Designing a nanobody against an HdeA/HdeB family protein

Our nanobody covers a surface in two parts: an extended loop, and a helical patch beside it that mixes hydrophobic and polar side chains. That surface belongs to an HdeA/HdeB family protein from Nitrobacteraceae.

Here is the target: MKTRLIGAVATLLLLGATANAQTVTIDMRAVKCSQYLAMTPATSDKFSAWMSGWFSYQTNRTFVDLALHEKNVANVKDWCRSHQQASVMEGLQTTLGPK

And here is the starting binder: QVQLVESGGGLVQPGGSLRLSCAASGSIISSYGMGWYRQAPGKQRELVAHITRTDLTAYADSVKGRFTISRDNAKNTVYLQMNSLKPEDTAVYYCNEDHGDDPDDLFGNYGKYGSWGQGTQVTVSS

Predicted complex (target, then binder):
Amino acid sequence: MKTRLIGAVATLLLLGATANAQTVTIDMRAVKCSQYLAMTPATSDKFSAWMSGWFSYQTNRTFVDLALHEKNVANVKDWCRSHQQASVMEGLQTTLGPK
Amino acid sequence: QVQLVESGGGLVQPGGSLRLSCAASGSIISSYGMGWYRQAPGKQRELVAHITRTDLTAYADSVKGRFTISRDNAKNTVYLQMNSLKPEDTAVYYCNEDHGDDPDDLFGNYGKYGSWGQGTQVTVSS
Repeated sequence: MKTRLIGAVATLLLLGATANAQTVTIDMRAVKCSQYLAMTPATSDKFSAWMSGWFSYQTNRTFVDLALHEKNVANVKDWCRSHQQASVMEGLQTTLGPK
Repeated sequence: QVQLVESGGGLVQPGGSLRLSCAASGSIISSYGMGWYRQAPGKQRELVAHITRTDLTAYADSVKGRFTISRDNAKNTVYLQMNSLKPEDTAVYYCNEDHGDDPDDLFGNYGKYGSWGQGTQVTVSS
């Protein structure tokens, strides 16, 4: 089995390393509030963490207040409940950005 | 028993358009992420487009702006609109119903488990 696996990997590499991963992307600005609110908790947490990181970069911060993070997520979700067709990133800018 | 049946493939000239359909039976696609994959001769199957349960979409860069994944939950059918077709798009196209733990996931946890169609050939040739 190990010898066959090694041989199969070498064969696949000879076939031009056919395990080429194409870049797959989503435009985070296209995520609507209605979609964000409907996500499973696991996926919602991933999107929230990404947005937190994006916002932290904009403000030159490398630390996160974890309790404030949860409050900020809740505030964005509250904004989203009344703006279902708007982008989540608009909600992020509106609730957490410069006024 | 989940069955996925692709249709709409064929021979088309460069610059042409095709619309692929994937009719599902034995499942309710509104509960799942759905995807289109393709496999050219001598290559591994690669993701073309994915649509989550909540209708977020992701595309391979090679098709972005030319292909659009969509679905009609009432018809239990997933579509791939393919415009501006190139010879490089020649492949067998497969529909996938993702059975992973999180049907909303876009971060690389789909296409690993699920049901697959038998494929439809798309050939782009002058």

Numbering runs sequentially along each chain, with no antibody scheme. Nothing here is measured in a lab: structures and outcomes alike are computed predictions. Each variant is made from the best design so far, the parent, and compared with it.

1. We begin in the binder's CDR3 with D105N/F107M. D105 forms a salt bridge with target K46, and F107 rests against the same lysine. The predicted effect on binding is strongly negative. No reliable pose emerges. Losing the charge, the aromatic ring or both could be responsible.

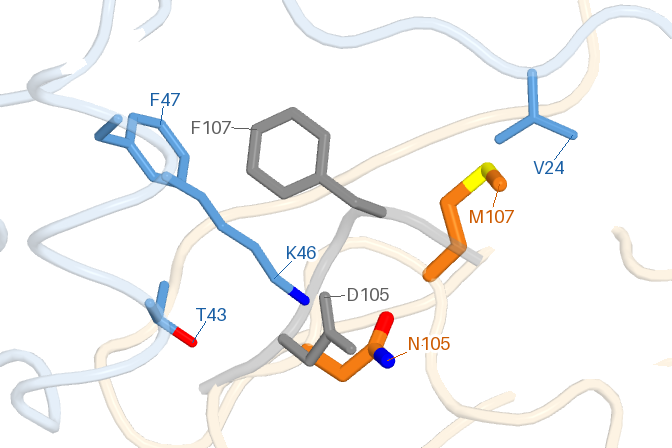
D105N/F107M on the parent's pose near target K46 and F47, with old side chains gray, new ones orange and target residues blue. Throughout, dashed lines are the polar contacts of just the one model drawn; the discussion ignores those that don't recur across predictions.

2. Next is Y59K/L106M. In CDR2, Y59 pairs backbone to backbone with target T25, while L106 in CDR3 touches target I26. With these edits, the binder is expected to bind more avidly, and this becomes the parent. K59 keeps the backbone bond, and M106 reaches target I26, M28, T43 and F47, although binder S62 loses its backbone bond to target Q22. Flexible methionine plausibly fits this largely hydrophobic patch better, but either edit could contribute.

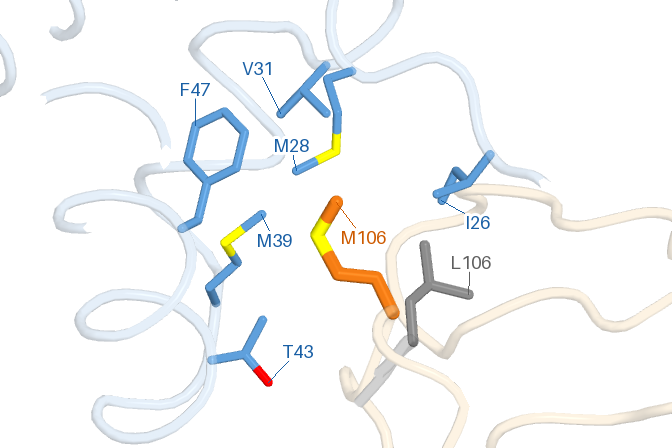
L106M among target I26, M28, T43 and F47.

3. Now take L56P/D102R. L56 in CDR2 lies against target V31 and Q35, and D102 in CDR3 hydrogen-bonds to target T40 and T43. Set against the parent, its predicted binding is far worse. The binder cannot be placed with confidence. Proline may distort CDR2, and arginine may not suit a site that takes a small acid.

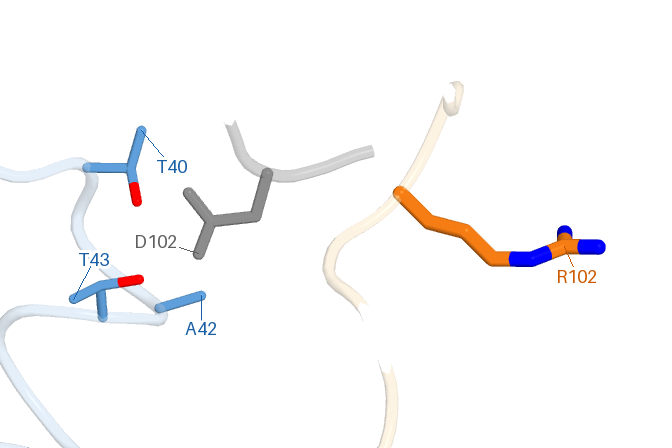
D102R laid onto the parent's pose, beside target T40, A42 and T43.

4. D102T/F107M changes that same aspartate, along with the ring that now touches target M28, K46 and F47. Following these edits, the binder is predicted to bind much more weakly. With no dependable pose, we can only suspect that threonine and methionine are poor substitutes for a carboxylate and a ring.

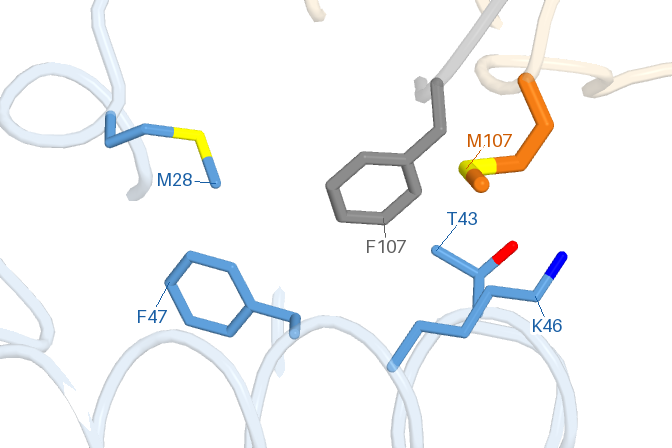
F107M laid onto the parent's pose, near target M28, K46 and F47.

5. F107S changes only the residue lying against target M28, K46 and F47. As a result, much predicted affinity is lost. Serine just grazes K46, binder M106 loses target M28, and binder K64 and D102 each lose a hydrogen bond. The ring probably both covers hydrophobic surface and steadies its neighbors.

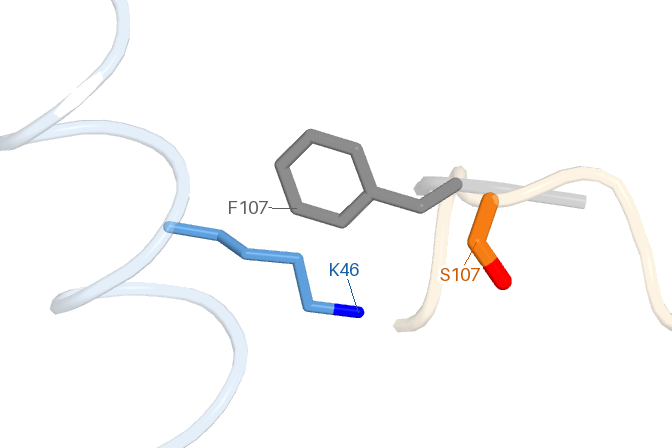
F107S near target K46, with the parent laid onto the variant's pose.

6. Back in CDR2, L56V shortens the side chain that meets target V31 and Q35. The computed effect on binding is positive, and we carry the edit forward. Valine keeps only V31, but binder A58 now touches target I26, and the backbone of binder D55 bonds to Q35, as it does in the starting design. A side chain branched near the backbone may help this loop settle against the target.

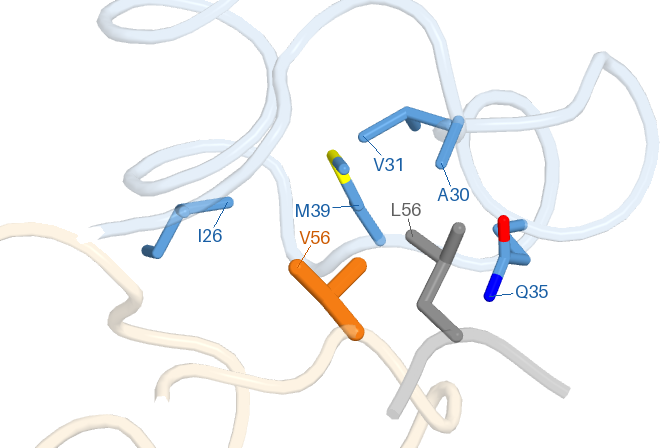
L56V beside target I26, V31 and Q35.

7. Consider its neighbors, with D55W/T57R. D55 makes that backbone bond to target Q35, while T57 only brushes target T25 and I26. With this pair, the binder is expected to bind far less avidly. Its placement is uncertain. Added bulk or the shift toward positive charge might upset CDR2.

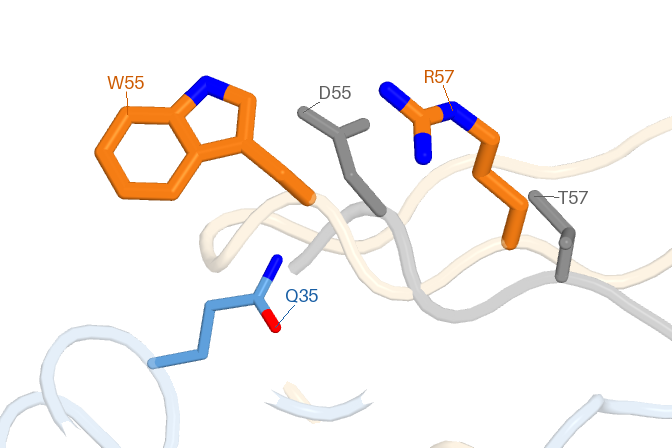
D55W/T57R, shown with target Q35.

8. D102P/D104S replaces two CDR3 aspartates. D102 bonds to target T40 and T43; D104 touches both, along with target M39, and bonds to the T40 backbone. Compared with the parent, modelled binding is much worse. There is no trustworthy pose to inspect. Both acids normally sit near the start of a target helix, where exposed backbone amides tend to favor negative charge, so that match may be lost.

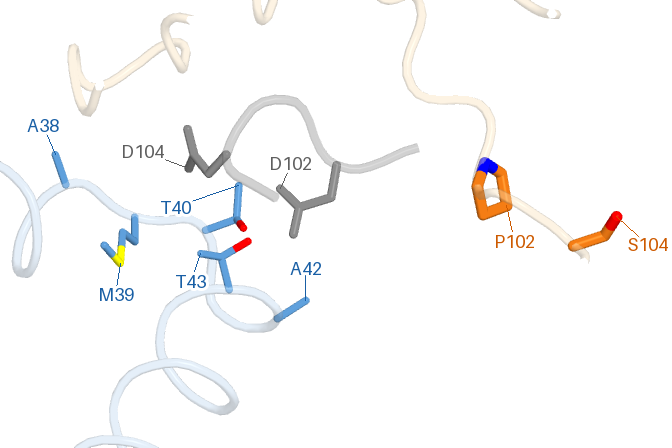
D102P/D104S laid onto the parent's pose, near target M39, T40 and T43.

9. D104G removes just the side chain lying against target M39, T40 and T43. Following this edit, the binder is predicted to bind far more weakly. Glycine makes no lasting contact, and binder D102 lets go of T40 and the T43 backbone, although binder D105 and F107 gain contacts with T43. D104 seems to help position its fellow aspartate.

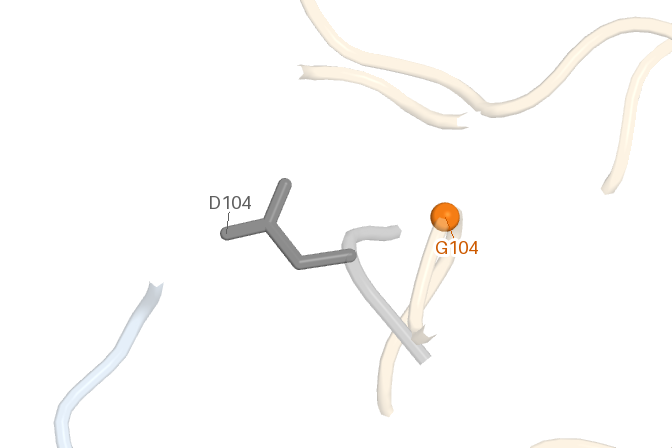
D104G, with the parent laid onto the variant's pose.

10. T54L/V56W enlarges two CDR2 residues. T54 touches target A38 and bonds through its backbone to target Q35, while V56 touches target V31. As a result, predicted affinity is lost. L54 adds packing against target Q35 and M39, and W56 against target I26 and M28. Meanwhile, binder D104 loses M39, M106 loses I26, and D55 loses its Q35 bond. The larger residues may compete with CDR3 for the same surface.

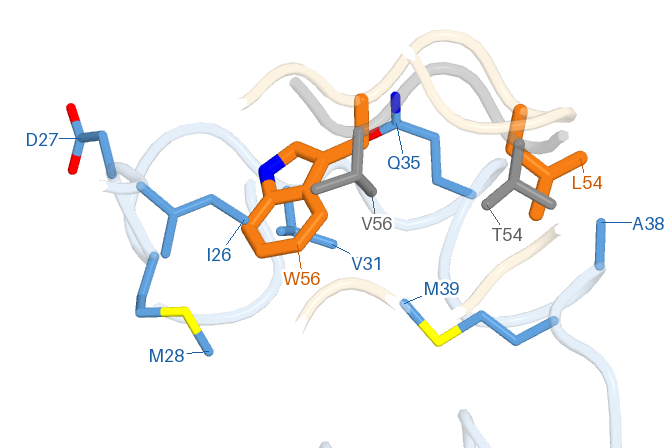
T54L/V56W among target I26, M28, V31, Q35, A38 and M39.

11. D55P/D104Y spans both loops, changing the residue whose backbone bonds to target Q35 and the acid against target M39, T40 and T43. The predicted effect on binding is sharply negative. No convincing pose is found. Proline may constrain CDR2 awkwardly, and tyrosine may fail to replace an acid that already looks important.

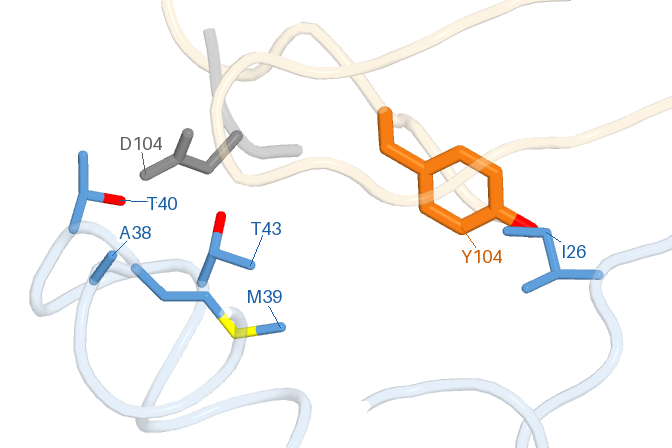
D104Y laid onto the parent's pose, near target M39, T40 and T43.

12. A58L enlarges the small CDR2 residue touching target I26. With it, the binder is expected to bind less avidly. Leucine still meets only I26, and binder V56 gains target Q35, but binder D104 loses target M39 and the D105 salt bridge to target K46 breaks. Extra bulk here may shift the binder enough to disturb CDR3.

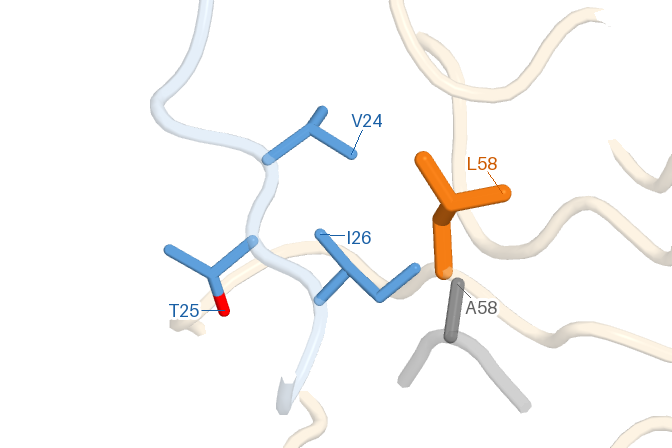
A58L beside target V24, T25 and I26.

13. V56I adds one carbon to the side chain against target V31. Set against the parent, its predicted binding is about equivalent, so valine stays. Isoleucine touches V31 and target Q35, and binder F107 reaches target W50, with no clear benefit. Valine and isoleucine both branch at the beta carbon, which supports the idea that shape matters here.

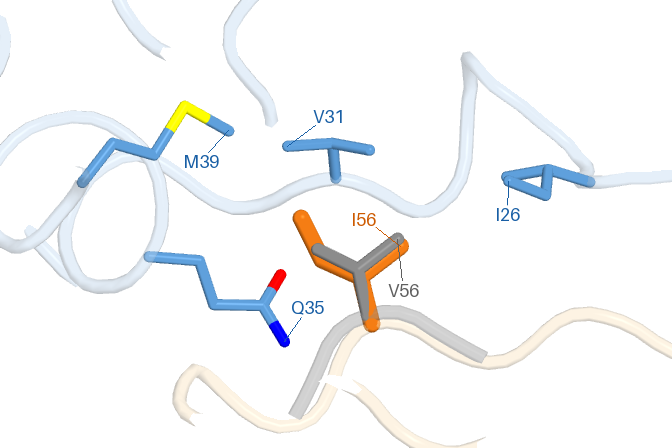
V56I beside target V31 and Q35.

14. Now look at T54D/M106L. T54 meets target Q35 and A38, and M106 meets target I26, M28, T43 and F47. Following these edits, the binder is computed to bind much more weakly. D54 keeps Q35 but not A38, and L106 keeps only I26 and T43. Binder R53 loses its bond to the A38 backbone, and the D105 salt bridge goes too. This fits a preference for methionine, though the new charge could also be costly.

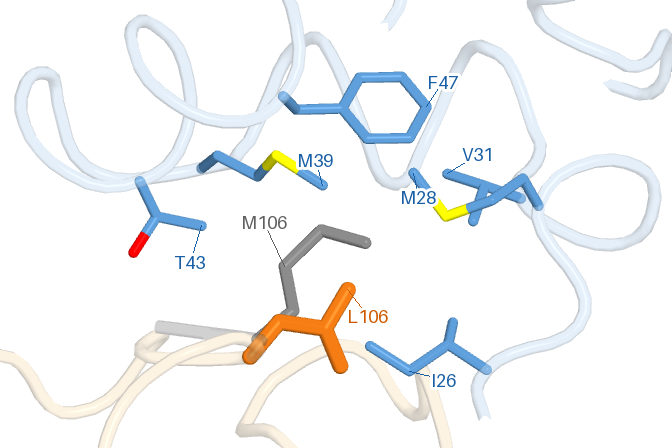
M106L among target I26, M28, T43 and F47.

15. T57L makes a CDR2 residue hydrophobic where it skims target T25 and I26. As a result, predicted affinity is neither appreciably gained nor lost, and the parent stands. Leucine touches just as lightly, while binder F107 picks up target W50. Position 57 probably lies too far to the side for leucine to add useful packing.

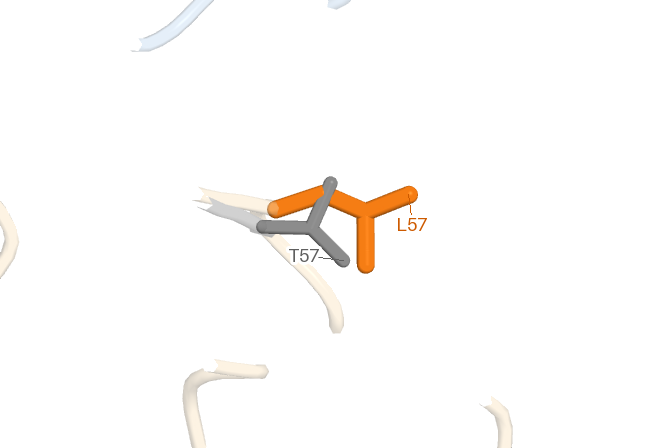
A close-up of T57L in the binder.

16. T54Y/D102L replaces the threonine beside target Q35 and A38, and the acid bonded to target T40 and T43. The modelled effect on binding is strongly negative. The pose is unresolved. Leucine's side chain cannot hydrogen-bond, and tyrosine may crowd CDR2, but we cannot separate the two effects.

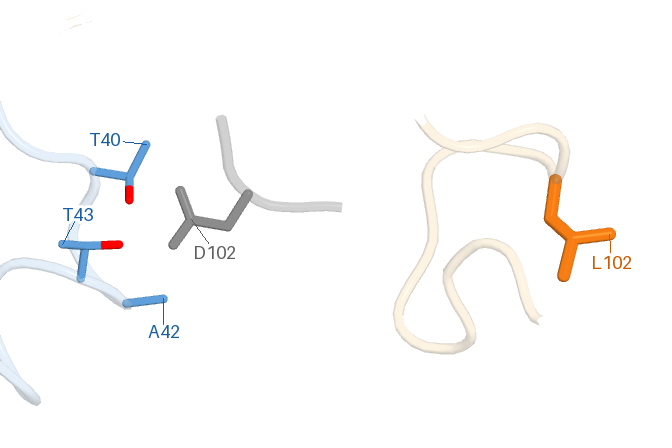
D102L laid onto the parent's pose, near target T40, A42 and T43.

17. D102G on its own removes the carboxylate that bonds to target T40 and T43. With this edit, the binder is expected to bind far less avidly. Glycine has no stable contact with the target, while binder D104 gains a bond to T43 but loses target M39. The neighboring acid apparently cannot compensate, and glycine may also loosen the loop.

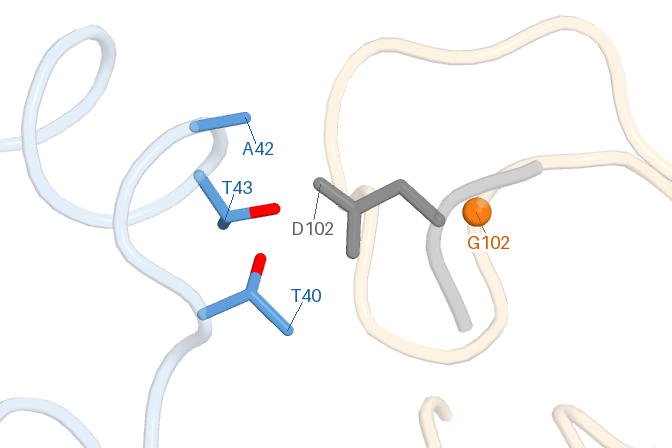
D102G beside target T40, A42 and T43.

The best design overall is variant 6, carrying L56V/Y59K/L106M. Its predicted binding is far better than the starting binder's, and its modelled interface is moderately confident.

Here is its sequence: QVQLVESGGGLVQPGGSLRLSCAASGSIISSYGMGWYRQAPGKQRELVAHITRTDVTAKADSVKGRFTISRDNAKNTVYLQMNSLKPEDTAVYYCNEDHGDDPDDMFGNYGKYGSWGQGTQVTVSS

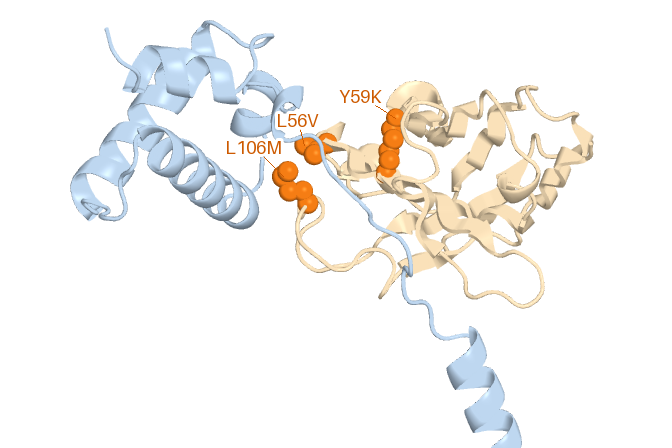
The final complex, with the target pale blue, the binder pale orange and the L56V/Y59K/L106M side chains as orange spheres.

So what does this target want? In the binder's CDR3, the predictions favor aspartates at 102 and 104 facing target T40 and T43, and phenylalanine at 107 over target M28, K46 and F47. A single edit at any of these positions is very costly. They also favor flexible, hydrophobic methionine at 106 and an acid at 105 opposite target K46, though that evidence comes from paired edits.

In CDR2, the predictions favor valine or isoleucine at 56 against target V31, and a small residue at 58 against target I26. Binder positions 54, 55 and 59 hydrogen-bond through their backbones, and 57 accepts threonine or leucine. The framework's contacts along target Q22 to T25 remain untested by direct edits.

The predictions argue against stripping CDR3 of its acids or its aromatic anchor, and against crowding CDR2 with bulky side chains. Proline in either loop is also suspect, although it is never tried alone. New contacts appear to be of little use when they displace those that CDR3 already makes.